Scientist: The target is a DUF7674 domain-containing protein from Bacteroidota: MKNKIYDIPKAARYLAFRIPTIKTEILKLSAMRNFAAILQSIINYQHEILSGHKVEQLKVSIQAIGRIYVKGNTHIRYLIRNLYLRAQAFYADRCTNTEWILIQSYVPQKIKLISINLNK

The starting nanobody, numbered sequentially along its chain, is: QVQLQESGGGLVQAGGSLRLSCTASGRTFSRYSMGWFRQAPGKDREFVAAINRRGTSTDNAGSVKGRFTISRDNAKNTVYLQMNSLKPEDTAVYYCAANLIFRTRDRRLYAYWGQGTQVTVSS

Predicted starting complex, target first:
Amino acid sequence: MKNKIYDIPKAARYLAFRIPTIKTEILKLSAMRNFAAILQSIINYQHEILSGHKVEQLKVSIQAIGRIYVKGNTHIRYLIRNLYLRAQAFYADRCTNTEWILIQSYVPQKIKLISINLNK
Amino acid sequence: QVQLQESGGGLVQAGGSLRLSCTASGRTFSRYSMGWFRQAPGKDREFVAAINRRGTSTDNAGSVKGRFTISRDNAKNTVYLQMNSLKPEDTAVYYCAANLIFRTRDRRLYAYWGQGTQVTVSS
């Protein structure tokens, strides 16, 4: 009945599958149970793509974080809410209005509402 | 990823001063906000000070405000904690920590940590 809640190893395997460019780093950090570092690696990956203005390449990684937020344990959700979402909002001014609208279209609505509340 | 190494700890008399250093390996130091935390025996690790990536904004715990100053030198990949007017209650292991993007008081958000340096303040 209830979906299985993701712990750090399961979340990391999923993220490595969806973001193969940095999968080796994700899995190495998962072995150390360091989910904060996994998120920071993904944030850095996304910021490099954004610096190159290739925002369409962000879709899979943004959606993958969204799924992990929905399925993750309390620790994972805490870090996504308090590290990832705040980091994403903090860099919003690094893109054009058109790029920002496209990026927001990749974010699940449940997470958008949380981001709005964090930035009040 | 970044590796952090603290130095500069030691024994000092109350009222004295000490400067801690934390050197980062890697070319990406300037992308990290940095923090200092401390842990006394039997207590939780507590926030001391934090500094943003550029060194233009700092935050200090109330218990050390006016006495401790965090600073950084990105050319040397180093963050500092200048500790003045030391008190016995400042005795702890001091840790530096790195967090990508923004400075924070929340130790749970720091991804990378040094191994710590002991500061002992005697009466």

Colleague: All structures and binding effects here come from computational prediction, not laboratory measurement.

Scientist: Any binding benefit from tryptophan in place of Ile101 and valine in place of Ala111, in the binder's CDR3 loop?

Colleague: None, the pair is a predicted liability. Ile101 rests against target Ala87, Phe90 and Tyr91, while Ala111 touches target Ala36 and Ala37 and makes a backbone hydrogen bond to Asn34. Larger side chains may crowd these spots, but the design has no reliable pose to show it.

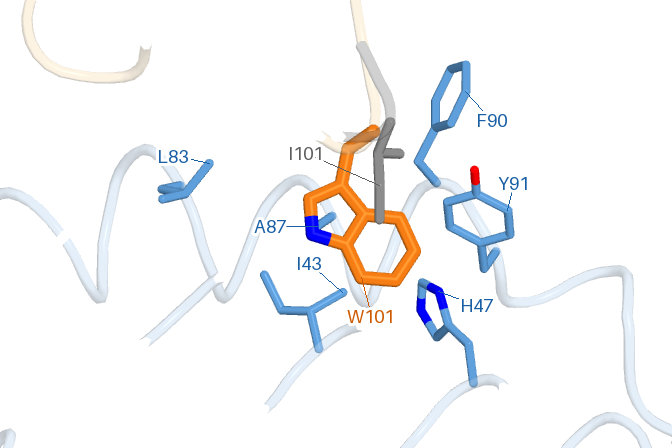
Tryptophan in place of Ile101, overlaid on the earlier pose near target Ala87, Phe90 and Tyr91, with the old side chain gray, the new orange and target residues blue. These views use one predicted model apiece and draw its polar contacts as dashes; the text counts only contacts that most of the models share.

Scientist: Do leucine in place of Ile101 and glycine in place of Phe102 leave binding unchanged?

Colleague: No, predicted binding goes down, and the binder's placement becomes uncertain. Phe102 lies against target Leu83 and Arg86. Glycine removes that ring and loosens the backbone, a plausible cost, though leucine may contribute.

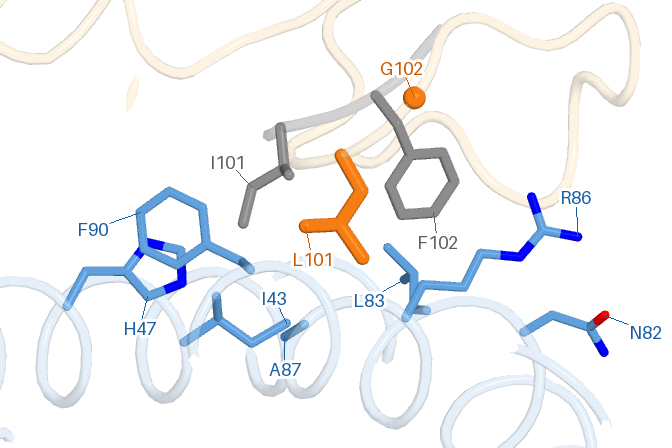
Leucine in place of Ile101 and glycine in place of Phe102, near target Leu83, Arg86 and Phe90.

Scientist: Verdict on tyrosine in place of both Phe102 and Arg108?

Colleague: Detrimental, as modelled. Arg108, also in CDR3, leans on target Tyr78 and hydrogen-bonds to it. A rigid ring might fit poorly there, or the added hydroxyl at 102 might suit target Leu83 badly. Without a dependable pose, both are guesses.

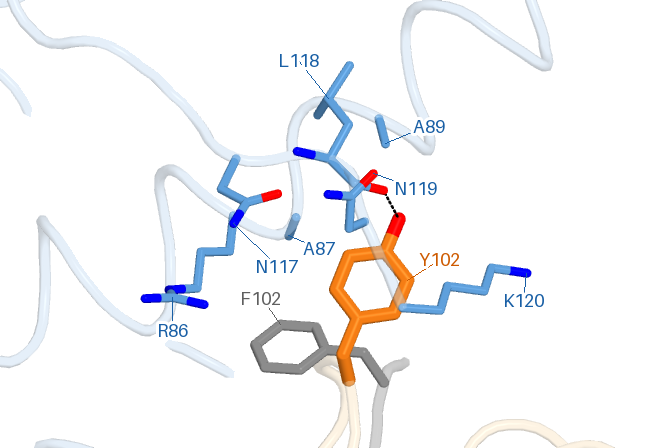
Tyrosine in place of Phe102, near target Arg86 and Ala87.

Scientist: Are glycine in place of Ala111 and isoleucine in place of Tyr112 bad news for binding?

Colleague: No, good news: predicted binding rises sharply, and this becomes the baseline. Gly111 keeps the backbone bond to target Asn34 but gives up alanine's contacts with Ala36 and Ala37. Tyr112 sits against target Ala37, whereas Ile112 only grazes Gln40. These contacts don't explain the gain, though smaller residues may let the loop settle better.

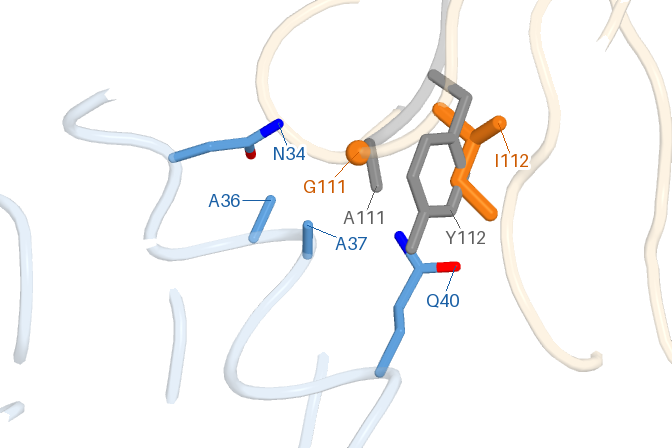
Glycine in place of Ala111 and isoleucine in place of Tyr112, near target Asn34, Ala37 and Gln40.

Scientist: Is it an upgrade to put leucine in place of both Arg31 and Asn99, with alanine in place of Gly111?

Colleague: No, a large predicted downgrade, with no trustworthy pose. In the baseline, Arg31 of CDR1 hydrogen-bonds to target Asn44 and forms a salt bridge with Glu48, and leucine can do neither. Asn99 only brushes target Gln40 and Leu83, and alanine restores a methyl group near target Asn34. The three effects can't be separated.

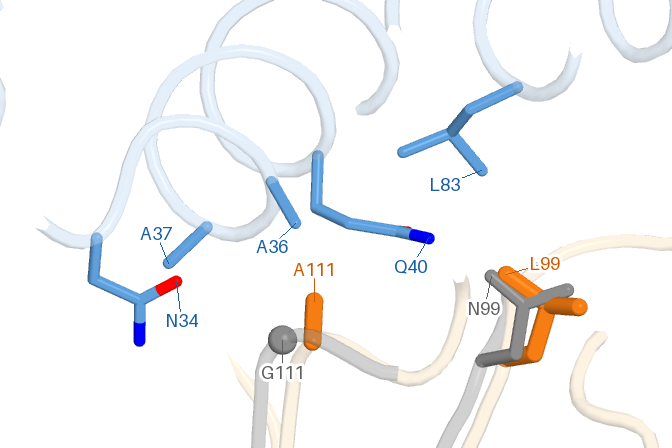
Alanine in place of Gly111 and leucine in place of Asn99, near target Asn34, Gln40 and Leu83.

Scientist: Any benefit from leucine in place of Asn99 with isoleucine in place of Arg108?

Colleague: Yes, a predicted benefit, and both join the baseline. Leu99 turns a glancing contact with target Leu83 into hydrophobic packing. Ile108 stays against target Tyr78 without the hydrogen bond, and the binder's framework Gln1 gains a hydrogen bond to the backbone of target Ala37. So Leu99 probably isn't what hurts the previous design.

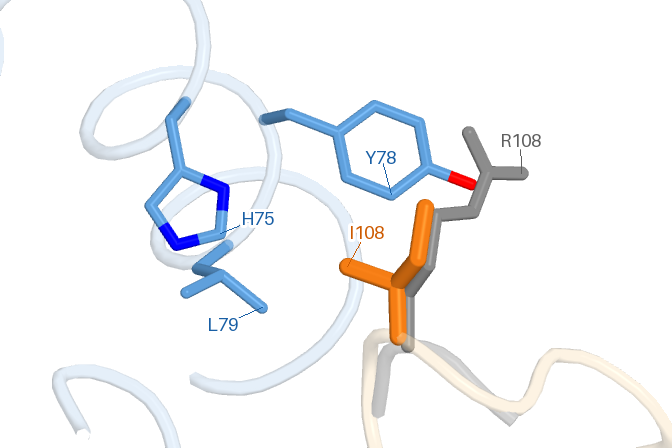
Isoleucine in place of Arg108, near target His75, Tyr78 and Leu79.

Scientist: Do lysine in place of Leu109 and valine in place of Gly111 leave binding unchanged?

Colleague: No, computed binding falls steeply, and no clear pose emerges. Leu109 nestles among target Tyr78, Asn82 and Leu83, where a charge could be costly to bury. Branched valine may also disturb the backbone bond to target Asn34.

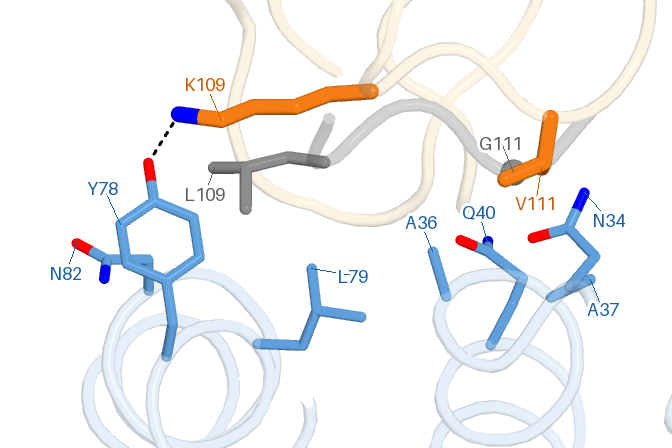
Valine in place of Gly111 and lysine in place of Leu109, near target Asn34, Tyr78 and Asn82.

Scientist: Verdict on glutamate in place of Phe102, tyrosine in place of Leu109 and threonine in place of Ile112?

Colleague: Strongly detrimental in the prediction, with the docking unresolved. Phe102 and Leu109 both cover target Leu83, so a carboxylate and a bulkier ring may spoil that patch, even with the target's positive Arg86 nearby. Ile112 has only its light touch on target Gln40 to lose.

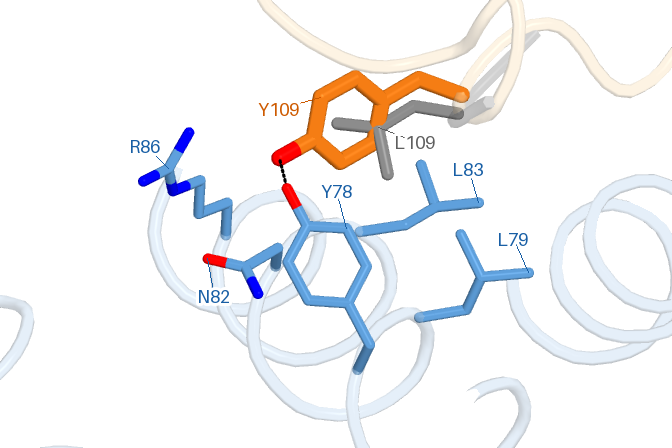
Tyrosine in place of Leu109, near target Tyr78, Asn82 and Leu83.

Scientist: Is isoleucine in place of both Leu99 and Leu100 an upgrade?

Colleague: No, a major modelled downgrade, lacking a convincing pose. Leu99 meets target Leu83, while Leu100 lies along target Gln40, Ile43 and Asn44, its backbone bonded to Gln40. Isoleucine is similarly hydrophobic but branches nearer the backbone, which suggests shape matters here.

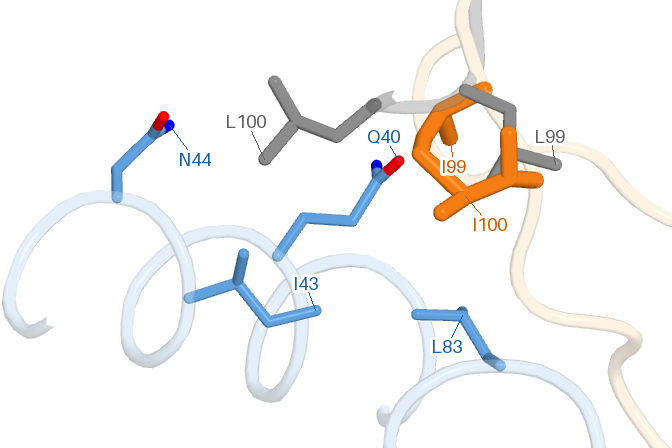
Isoleucine in place of Leu99 and Leu100, overlaid on the earlier pose near target Gln40, Ile43 and Leu83.

Scientist: Any benefit from aspartate in place of Gly111 and valine in place of Ile112?

Colleague: None, they're a serious predicted liability. Aspartate adds bulk and charge where the backbone bonds to target Asn34, while valine trims a side chain that hardly reaches target Gln40. Aspartate seems the likelier cause, but the pose is too uncertain to tell.

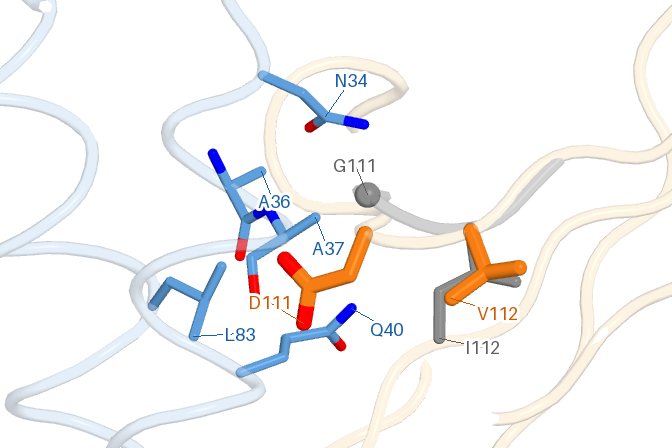
Aspartate in place of Gly111 and valine in place of Ile112, overlaid on the earlier pose near target Asn34 and Gln40.

Scientist: Do tyrosine in place of Leu100, proline in place of Ile101 and arginine in place of Ile108 leave binding unchanged?

Colleague: No, predicted binding goes up, and all three enter the baseline. Tyr100 keeps the backbone bond to target Gln40 and the Ile43 contact, trading packing against Gln40 and Asn44 for packing and a hydrogen bond with His47. Pro101 retains contact with target Ala87 and Phe90 and may stiffen the loop. Arg108 regains its hydrogen bond to target Tyr78, though binder Asp106 stops packing there. No single substitution can take the credit.

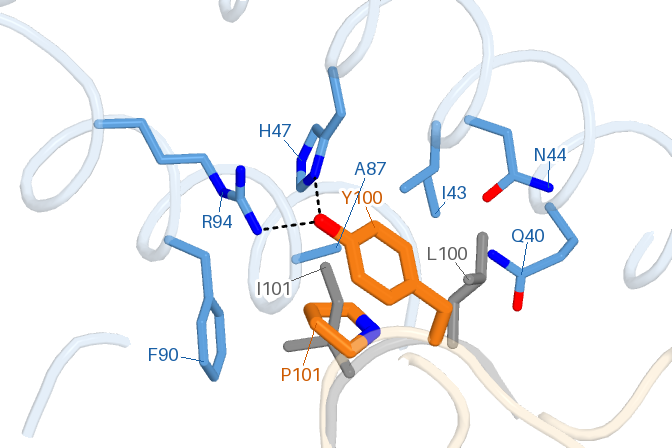
Tyrosine in place of Leu100 and proline in place of Ile101, near target Ile43, His47 and Phe90.

Scientist: Verdict on tyrosine in place of Arg31 and glutamate in place of Gly111?

Colleague: Highly detrimental, as computed, with no settled pose. Tyrosine cannot replace the salt bridge to target Glu48, and glutamate may obstruct the backbone's approach to target Asn34.

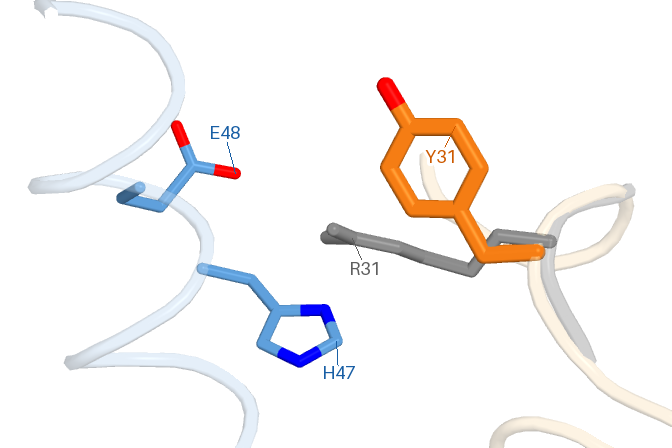
Tyrosine in place of Arg31, overlaid on the earlier pose near target His47 and Glu48.

Scientist: Are phenylalanine in place of Tyr100, glycine in place of Arg103 and valine in place of Ile112 bad news?

Colleague: Yes, predicted binding suffers badly. Phe100 touches target Ile43 and Asn44 but loses the His47 contacts and the backbone bond to Gln40. Binder positions 103 and 112 still just skim target Arg86 and Gln40, respectively. That points toward the missing hydroxyl, although glycine could also loosen CDR3.

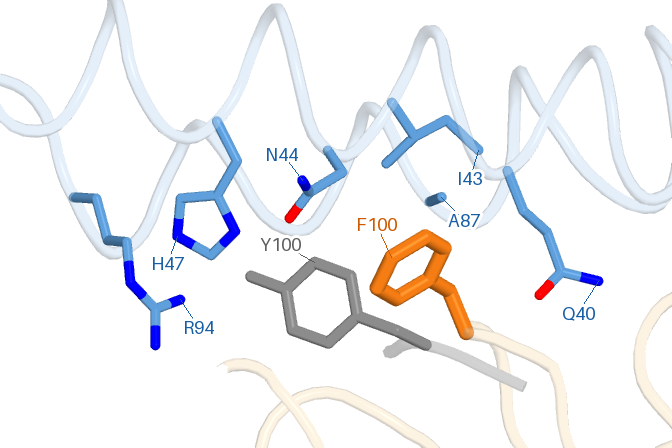
Phenylalanine in place of Tyr100, near target Gln40, Ile43, Asn44 and His47.

Scientist: Is threonine in place of Leu99, with glutamine in place of Tyr100, an upgrade?

Colleague: No, a steep predicted downgrade. Thr99 scarcely reaches target Leu83 and Gln40. Gln100 keeps target Ile43 and hydrogen-bonds to Asn44, but loses the bonds to His47 and Gln40. Binder Phe102 also comes away from target Leu83 and Ala87, so these polar replacements seem to weaken neighbouring packing too.

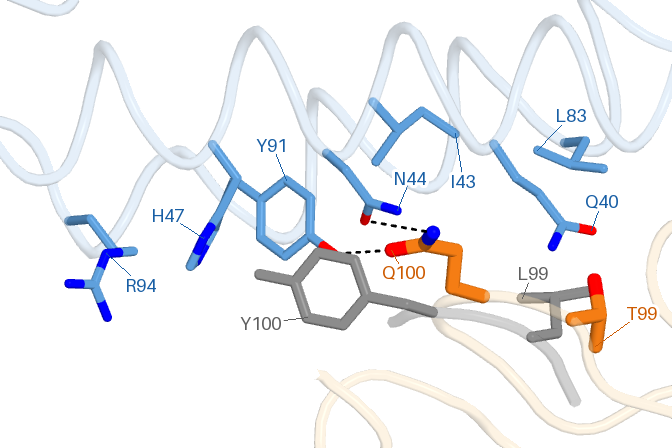
Glutamine in place of Tyr100 and threonine in place of Leu99, near target Asn44, His47 and Leu83.

Scientist: Any benefit from tyrosine in place of Arg31 with leucine in place of Gly111?

Colleague: None, expected binding is far weaker, and the placement is unreliable. Tyrosine again removes the charge that pairs with target Glu48, and even an uncharged side chain may crowd the backbone bond to target Asn34. Either could be responsible.

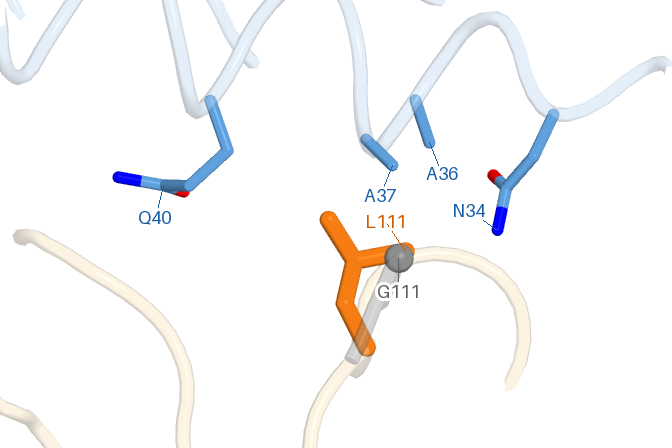
Leucine in place of Gly111, near target Asn34, Ala36 and Ala37.

Scientist: Which design is best overall?

Colleague: The baseline carrying Leu99, Tyr100, Pro101, Gly111 and Ile112, with Arg108 restored. Its interface is confidently modelled, and its predicted binding is far better than the starting nanobody's: QVQLQESGGGLVQAGGSLRLSCTASGRTFSRYSMGWFRQAPGKDREFVAAINRRGTSTDNAGSVKGRFTISRDNAKNTVYLQMNSLKPEDTAVYYCAALYPFRTRDRRLYGIWGQGTQVTVSS

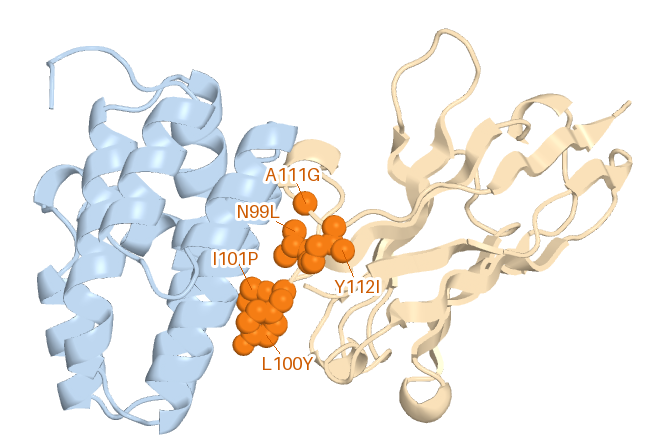
The final complex, with the target pale blue, the binder pale orange and side chains that differ from the start as orange spheres.

Scientist: What does this target want from a binder?

Colleague: The predictions favor a largely hydrophobic CDR3 against the target's helices: Leu99 and Phe102 on target Leu83, Pro101 on target Ala87 and Phe90, and Leu109 on target Tyr78 and Asn82. At binder position 100 they favor tyrosine, which can both pack against and hydrogen-bond to target His47.

Polar contacts complete the modelled interface. Binder Arg31 pairs with target Glu48, binder Tyr32 bonds to target Asn44, and binder Gln1 to target Ala37 and Ser41. Binder Asp106 and Arg108 bond to target Tyr78, though isoleucine also appears workable at 108. Glycine is favored at 111, where the backbone meets target Asn34.

Because the substitutions come in groups, the cautions are inferences: avoid bulk or charge at 111, losing the positive charge at 31, branching near the backbone at 99 and 100, and charges at 102 or 109.